The target was a three-helix bundle dimerization domain-containing protein from Amycolatopsis.

Target sequence: MTDAHTIGDISSGQLEGRLAALTDRLARSYPAVPPDTVIRLVLNESGRFTYARVRSFVHILVERAARKQLDQRLTRS

Starting nanobody, numbered sequentially along its chain: QVQLVESGGALVQPGGSLRLSCAASGFTISNKVLRWYRQAPGKEREWVAGMLGSGNRISYEDSVKGRFTISRDDARNTVYLQMNSLKPEDTAVYYCNVESDYSYWGQGTQVTVSS

Backbone model:
């Protein structure tokens, strides 16, 4: 098993970049939602997967969860 | 090799201020997801603040918004949490989290807000 402390550089920045792009896509998809709310949602949801063993799909799971919550927010108004 | 070290936690009176530091070594923070969490005794760890590495995407938990500020200094490879207008409910161990393919955590620093 590979020690987490020694391998992080291979994909460094990919998650951050994917989450940043996700915030941009969500802001465009949900223009009535304040940008801070979108950023908070993405940061909070991505934190829920901090211990996931397969990290390459975290951004996909975050997008699905974020869209569900944003859709619910709009239907309550 | 990879290490996050928090510092700056202290005992402070309500209304006071503290600045927490999280120094990273073994990697750069510039393209990473940066977060602060806190955990009070007997409670679950809760997210406090986060920043995507570019610095233009920042957000806070509602109870600290307006009082806490996350920032970073790339030259010192350090993440900060400026905490103003501290309240007893802010009493907790504060943890720095830096994430890319792996999630790295510091040891925590104790903040106690008490008169």
């Amino acid at each position: 098993m590979t020690d987490a402390h020694t391998i992080g550089d291979i994909s460094s920045g990919q998650l951050e970049g994917r989450l940043a792009a996700l915030t941009d896509r969500l802001a465009r998809s949900y223009p009535a939602v304040p940008p801070d709310t979108v950023i908070r949602l993405v940061l909070n949801e991505s934190g829920r997967f901090t211990y996931a063993r397969v990290r390459s799909f975290v951004h996909i799971l975050v997008e699905r969860a974020a869209r569900k919550q944003l859709d619910q927010r709009l239907t309550r108004s | 090799q990879v290490q996050l070290v928090e510092s700056g936690g202290a005992l402070v009176q309500p209304g006071g201020s503290l600045r927490l530091s999280c120094a990273a070594s073994g990697f750069t923070i510039s393209n990473k997801v940066l977060r602060w969490y806190r955990q009070a005794p007997g409670k679950e760890r809760e997210w406090v603040a986060g920043m995507l590495g570019s610095g233009n995407r920042i957000s806070y938990e509602d109870s600290v918004k307006g009082r806490f500020t996350i920032s970073r200094d790339d030259a010192r490879n350090t993440v900060y949490l400026q905490m103003n207008s501290l309240k007893p409910e802010d009493t907790a161990v504060y943890y720095c989290n830096v994430e890319s393919d792996y999630s790295y955590w510091g040891q925590g620093t104790q903040v106690t807000v008490s008169s």

All structures and effects on binding described here were computed from a model of the interface, not measured.

The first variant changed the binder's arginine 35 to methionine in CDR1 and tyrosine 102 to valine in CDR3. The predicted effect on binding was positive. Arg35 had hydrogen bonded to the target's Ser46 and Leu43 backbone, whereas Met35 lay against Leu43. Position 102 made little contact either way. Elsewhere, the binder's Glu99 and Trp105 gained hydrogen bonds to target Thr50, which may have offset those lost. This variant became the template, the design on which further mutations were made.

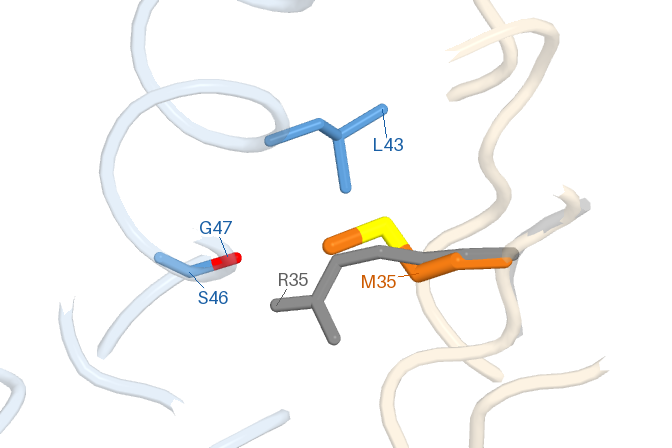
Arginine 35 to methionine near target Leu43, Ser46 and Gly47, with the old side chain gray, the new one orange and target residues blue. Each close-up shows one of several predicted models, with close polar atoms joined by dashes; the text follows the consensus of the predictions, so the two can differ.

My read on valine 33 to arginine with glutamate 99 to aspartate: probably no real difference in predicted affinity. The nanobody shifted, and Arg33 formed a salt bridge with target Glu16, where valine had only packed, plus a hydrogen bond to Ser46. The shorter Asp99 held target Thr50 but lost the salt bridge to Arg55. Gains and losses may have cancelled, and the template stayed.

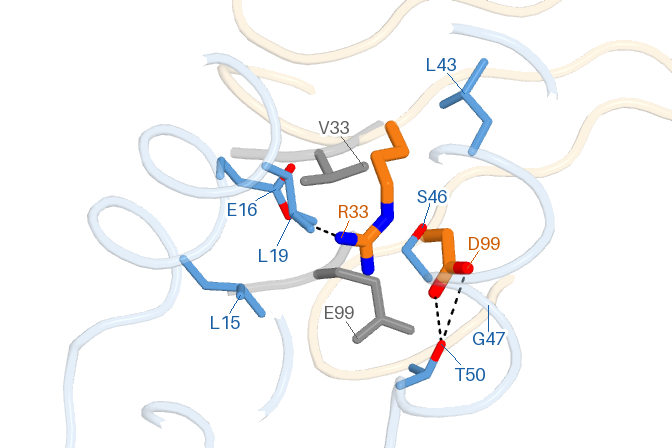
Valine 33 to arginine and glutamate 99 to aspartate, with target Glu16, Ser46 and Thr50.

After asparagine 31 to aspartate and glycine 50 to phenylalanine, predicted affinity was greatly reduced. Both original residues had only grazed the target, Gly50 at Leu43, and the variant could not be placed reliably. A bulky ring may not have fitted where glycine sat, or Asp31 may have been repelled by target Glu16.

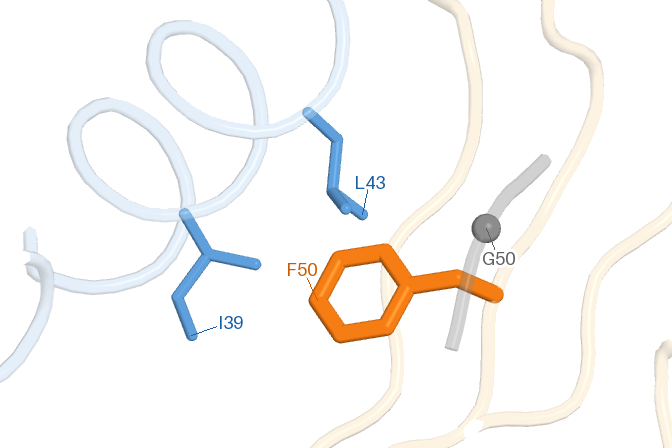
Glycine 50 to phenylalanine beside target Ile39 and Leu43.

The computed effect of glycine 53 to aspartate and arginine 57 to lysine, both in CDR2, was positive. Asp53 kept the backbone hydrogen bond to target Glu16 and added packing against Ala20, although it brought two negative charges close. Lys57 preserved the salt bridge to target Asp24 while giving up contact with Thr23. These mixed changes did not clearly explain the gain. Both mutations entered the template.

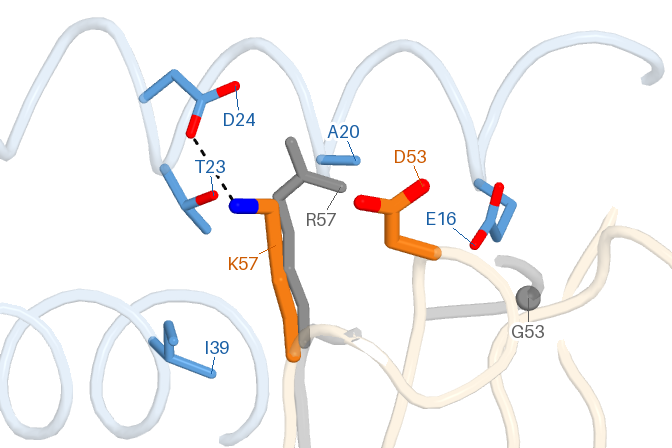
Arginine 57 to lysine and glycine 53 to aspartate, with target Glu16, Ala20, Thr23 and Asp24.

I read methionine 35 to arginine with lysine 57 to leucine as a probable loss in modelled affinity. Leu57 still packed against target Ala20 and Ile39 but, being uncharged, could not pair with Asp24. Arg35 recovered its original hydrogen bonds, while the binder's Glu99 and Trp105 lost theirs to target Thr50. Either loss could have mattered, and neither mutation was kept.

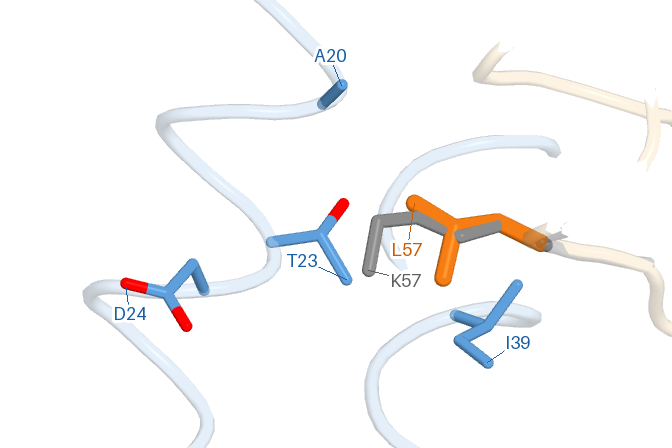
Lysine 57 to leucine among target Ala20, Thr23, Asp24 and Ile39.

Expected affinity after asparagine 31 to glycine, lysine 57 to leucine and glutamate 99 to aspartate was sharply reduced. Position 31 remained peripheral, but the salt bridge to target Asp24 disappeared again. Asp99 this time retained target Arg55 and let go of Thr50. The binder's Ser59 and Lys65 also lost polar links to target Asp36, suggesting a loosening that spread beyond the mutated sites.

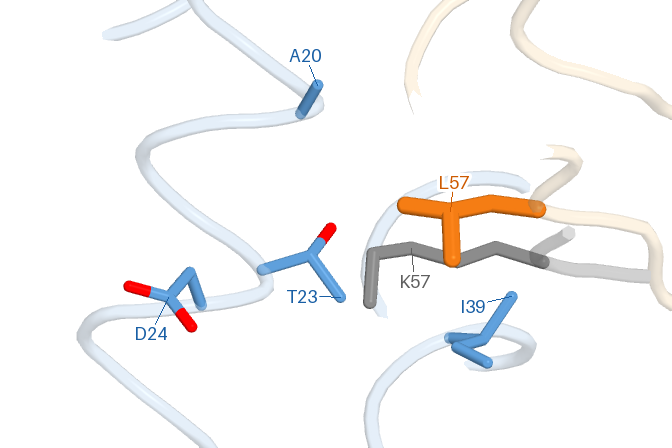
Lysine 57 to leucine, facing target Ala20, Thr23, Asp24 and Ile39.

The next variant combined asparagine 31 to glycine, valine 33 to arginine and valine 102 to arginine. The predicted effect on binding was strongly negative. Arg33 hydrogen bonded to target Ser46 without bridging to Glu16, and the binder's Glu99 lost its hold on target Thr50. Arg102 sat at the fringe of target Arg55, where another positive charge may have been unwelcome.

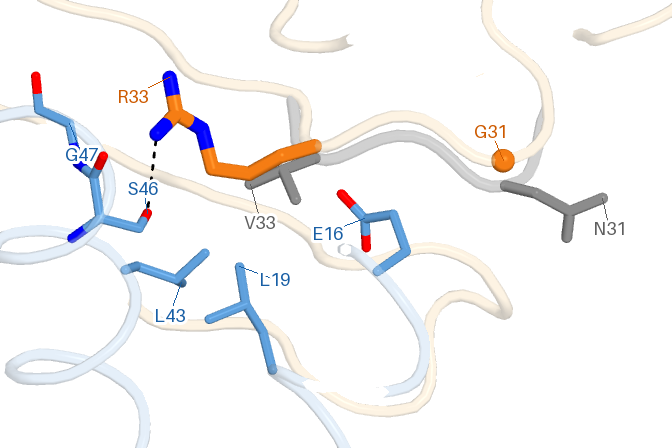
Valine 33 to arginine and asparagine 31 to glycine, with target Glu16, Leu43 and Ser46.

My read on valine 33 to arginine with lysine 57 to leucine: probably a large loss in predicted affinity. No dependable binding arrangement emerged, so the new contacts were unknown. Leucine necessarily removed the charge that had paired with target Asp24, a plausible contributor.

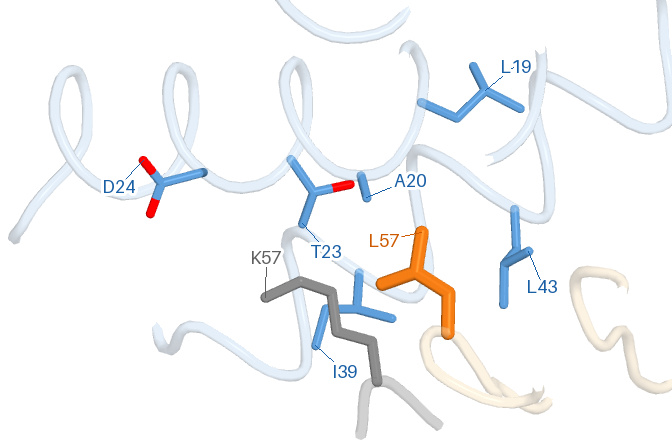
Lysine 57 to leucine, with target Ala20, Asp24, Ile39 and their neighbors.

After valine 33 to arginine, methionine 35 to arginine and glutamate 99 to aspartate, computed affinity was improved. The nanobody settled into a shifted position. Where Val33 had only rested against target Glu16, Arg33 formed a salt bridge with it, lay along Leu19 and Leu43, and hydrogen bonded to Ser46. Arginine suits such a mixed surface because it has a long hydrocarbon stem and a charged tip. Arg35 replaced methionine's faint contacts with hydrogen bonds to the target's Ser46 and Leu43 backbone. Asp99 kept target Thr50, while the binder's Asp101 took over the salt bridge to target Arg55.

Arg33 and Asp99 had earlier been a neutral pair, so their value seemed to depend on context, which now included Arg35, Asp53 and Lys57. All three mutations joined the template.

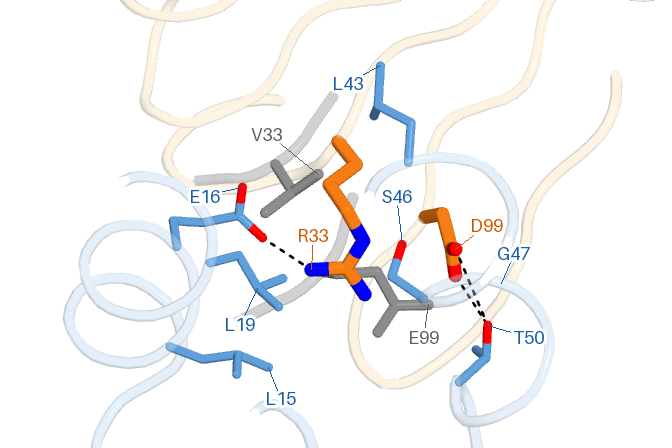
Valine 33 to arginine and glutamate 99 to aspartate, with target Glu16, Leu19, Leu43, Ser46 and Thr50.

The modelled effect of lysine 57 to leucine with valine 102 to arginine was strongly negative. Arg102 leaned on target Tyr51 as valine had, but two salt bridges vanished: from position 57 to target Asp24, and from the binder's Asp101 to target Arg55. The new arginine may have disturbed its neighbor's charge pairing. The template was unchanged.

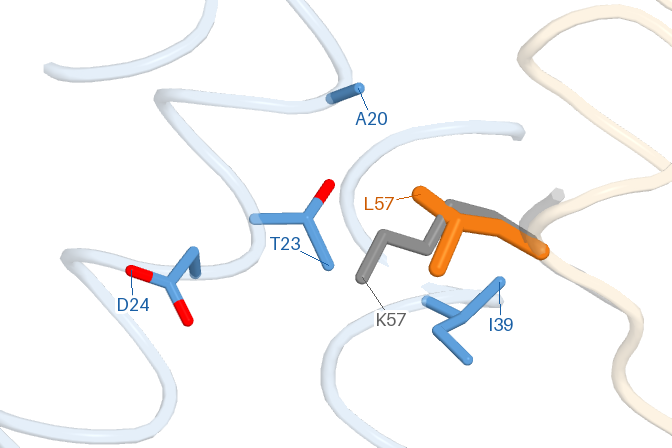
Lysine 57 to leucine near target Ala20, Thr23, Asp24 and Ile39.

I read lysine 32 to arginine with aspartate 99 to serine as a probable loss in predicted affinity. Position 32 stayed positive and only skimmed target Glu16. Ser99, however, made no lasting contact where aspartate had hydrogen bonded to and packed against target Thr50, making it the likelier cause.

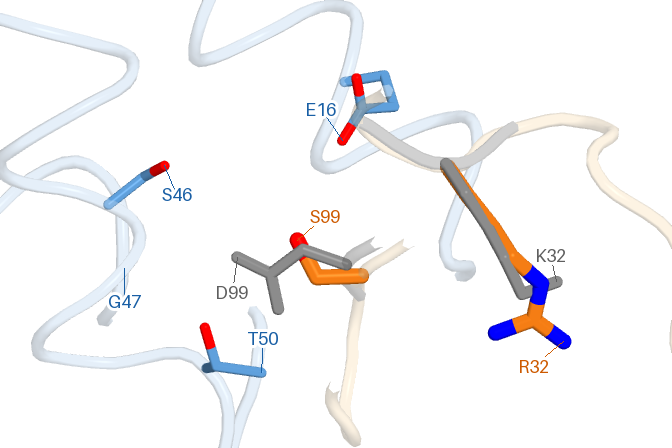
Aspartate 99 to serine and lysine 32 to arginine, with target Glu16 and Thr50.

Expected affinity after arginine 33 to asparagine and aspartate 99 to leucine was greatly reduced. The modelled complex was too uncertain to interpret. On chemical grounds, asparagine was probably too short to span target Glu16 and Ser46, and leucine's side chain could not hydrogen bond to target Thr50.

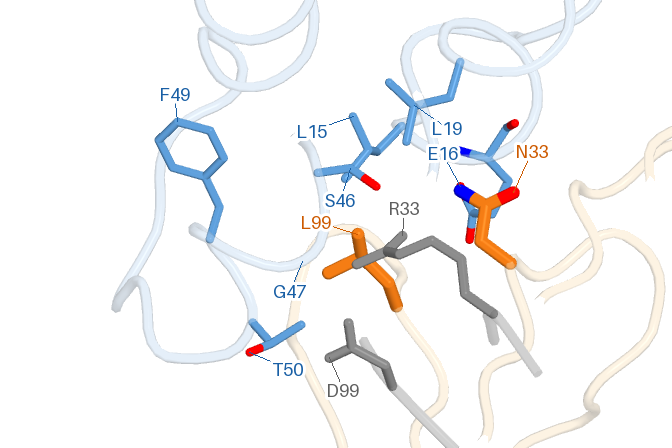
Arginine 33 to asparagine and aspartate 99 to leucine, with target Glu16, Ser46 and Thr50.

Asparagine 31 to glycine, glycine 50 to arginine and valine 102 to threonine together had a strongly negative predicted effect. In the template, Asn31 had rested on target Gly13 and Val102 on target Tyr51; the variant had no trustworthy placement. A large residue at position 50 may again have crowded target Leu43, though the other mutations could have contributed.

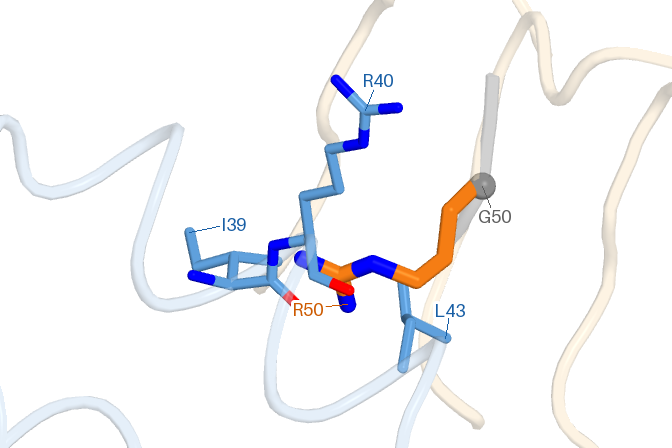
Glycine 50 to arginine, with the variant overlaid on the template's pose, near target Ile39, Arg40 and Leu43.

My read on asparagine 31 to threonine, lysine 32 to tyrosine and serine 59 to histidine: probably a large loss in computed affinity. The nanobody's position became uncertain. The small Ser59 had hydrogen bonded to both the backbone and side chain of target Asp36 while tucked against Ile39 and Arg40, a fit that a histidine ring might not reproduce.

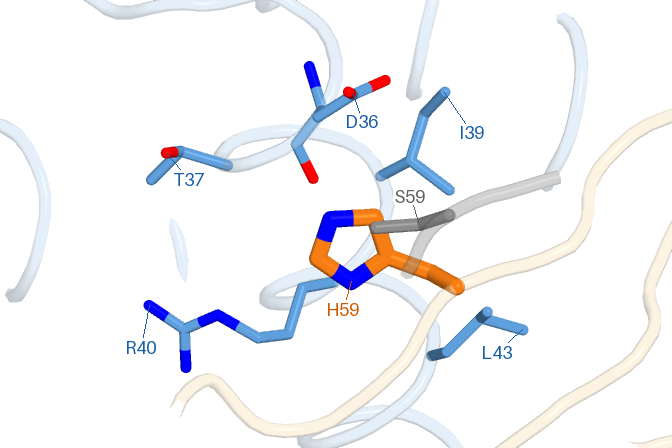
Serine 59 to histidine beside target Asp36, Ile39 and Arg40.

After asparagine 31 to proline and leucine 52 to isoleucine, predicted affinity was essentially unchanged. Pro31 contacted target Glu16 instead of Gly13. Ile52 kept target Ala20 and Leu43 and added Leu19 and Val42, while the binder's Asp53 lost its packing on target Ala20. Reaching more residues brought no evident benefit, and the template stayed.

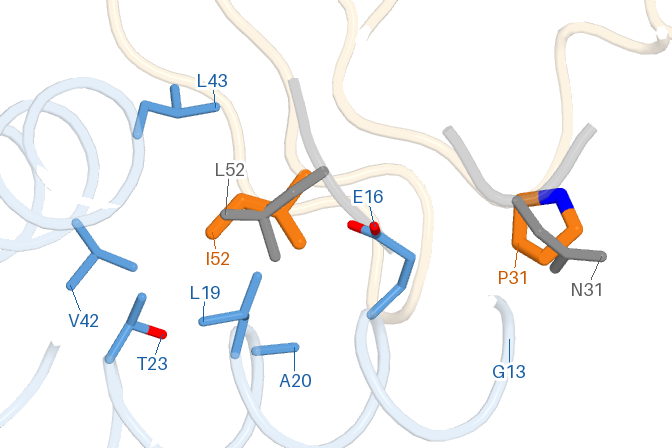
Leucine 52 to isoleucine and asparagine 31 to proline, with target Gly13, Glu16, Leu19, Val42 and Leu43.

The computed effect of arginine 33 to valine, glycine 50 to alanine and leucine 52 to alanine was strongly negative. No reliable complex was available to show why. Valine could not supply Arg33's polar bonds, Ala52 offered less surface to cover target Ala20 and Leu43, and even a methyl group at position 50 might have been too much.

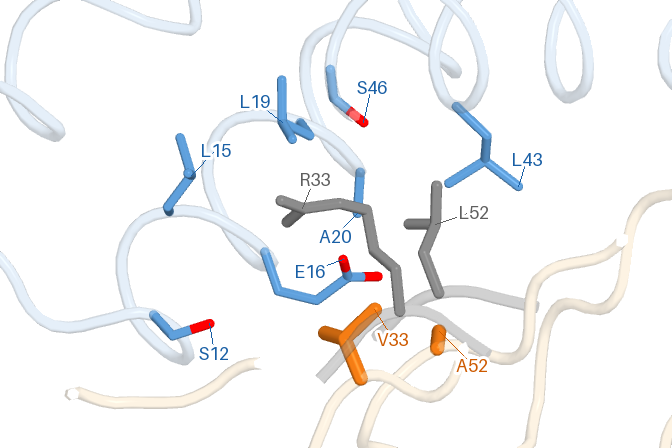
Arginine 33 to valine and leucine 52 to alanine, with target Glu16, Ala20, Leu43 and Ser46.

I read methionine 51 to leucine, lysine 57 to leucine and aspartate 101 to leucine as probably a steep loss in modelled affinity. This variant could not be positioned with confidence either. Met51 had hardly met the target, so removing the charged partners of target Asp24 and Arg55 was the more plausible explanation.

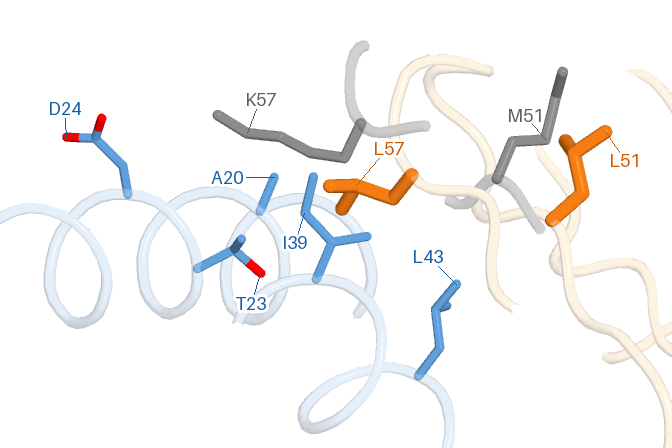
Lysine 57 to leucine and methionine 51 to leucine, with target Asp24, Ile39 and Leu43.

Predicted affinity after lysine 32 to asparagine and aspartate 53 to asparagine was reduced. Position 32 remained marginal. Asn53 lay against target Glu16 and Ala20 but lacked the backbone hydrogen bond to Glu16, and the binder's Arg33 lost its packing on that same residue. A poorer fit there may have outweighed any relief from removing a negative charge.

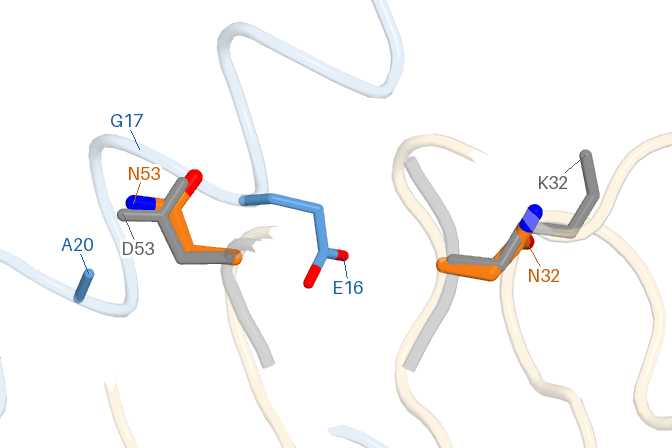
Aspartate 53 to asparagine and lysine 32 to asparagine, with target Glu16, Gly17 and Ala20.

The best design overall was the template carrying valine 33 to arginine, glycine 53 to aspartate, arginine 57 to lysine, glutamate 99 to aspartate and tyrosine 102 to valine, with the original Arg35 restored. It was predicted to bind far better than the starting nanobody, through a confidently modelled interface.

Final sequence: QVQLVESGGALVQPGGSLRLSCAASGFTISNKRLRWYRQAPGKEREWVAGMLDSGNKISYEDSVKGRFTISRDDARNTVYLQMNSLKPEDTAVYYCNVDSDVSYWGQGTQVTVSS

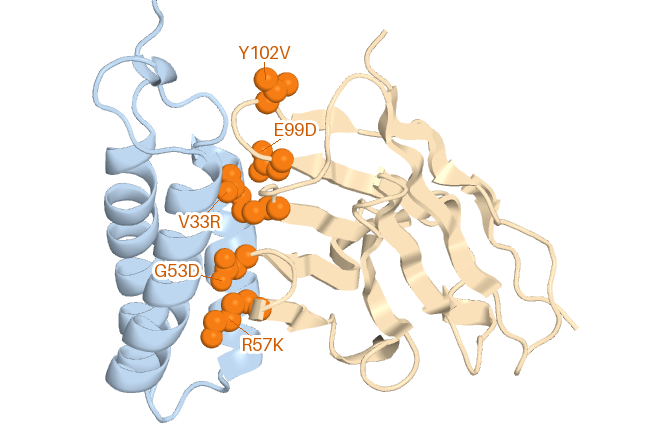
The final complex, with the target pale blue, the binder pale orange and side chains that differ from the start as orange spheres.

For this target, the predictions favored a binder that covered the hydrophobic patch of Leu19, Ala20, Ile39 and Leu43 while pairing with the charges around it. In CDR1, that meant Arg33 reaching target Glu16 and Ser46, alongside Arg35; variants that introduced Arg33 beside Met35 never improved. In CDR2, they favored leucine or isoleucine at 52, Asp53 with its backbone bond to target Glu16, a positive residue at 57 for target Asp24, and a small hydrogen bonding residue at 59 for target Asp36, which framework Lys65 also engaged. In CDR3, they favored acidic residues at 99 and 101 for target Thr50 and Arg55, with Val102 against target Tyr51.

The predictions disfavored every variant that replaced the binder's Gly50, put leucine at 57 or arginine at 102, or removed the acid at 99. Because mutations always came in groups, these preferences were inferred from combinations, and none was established for a single residue alone.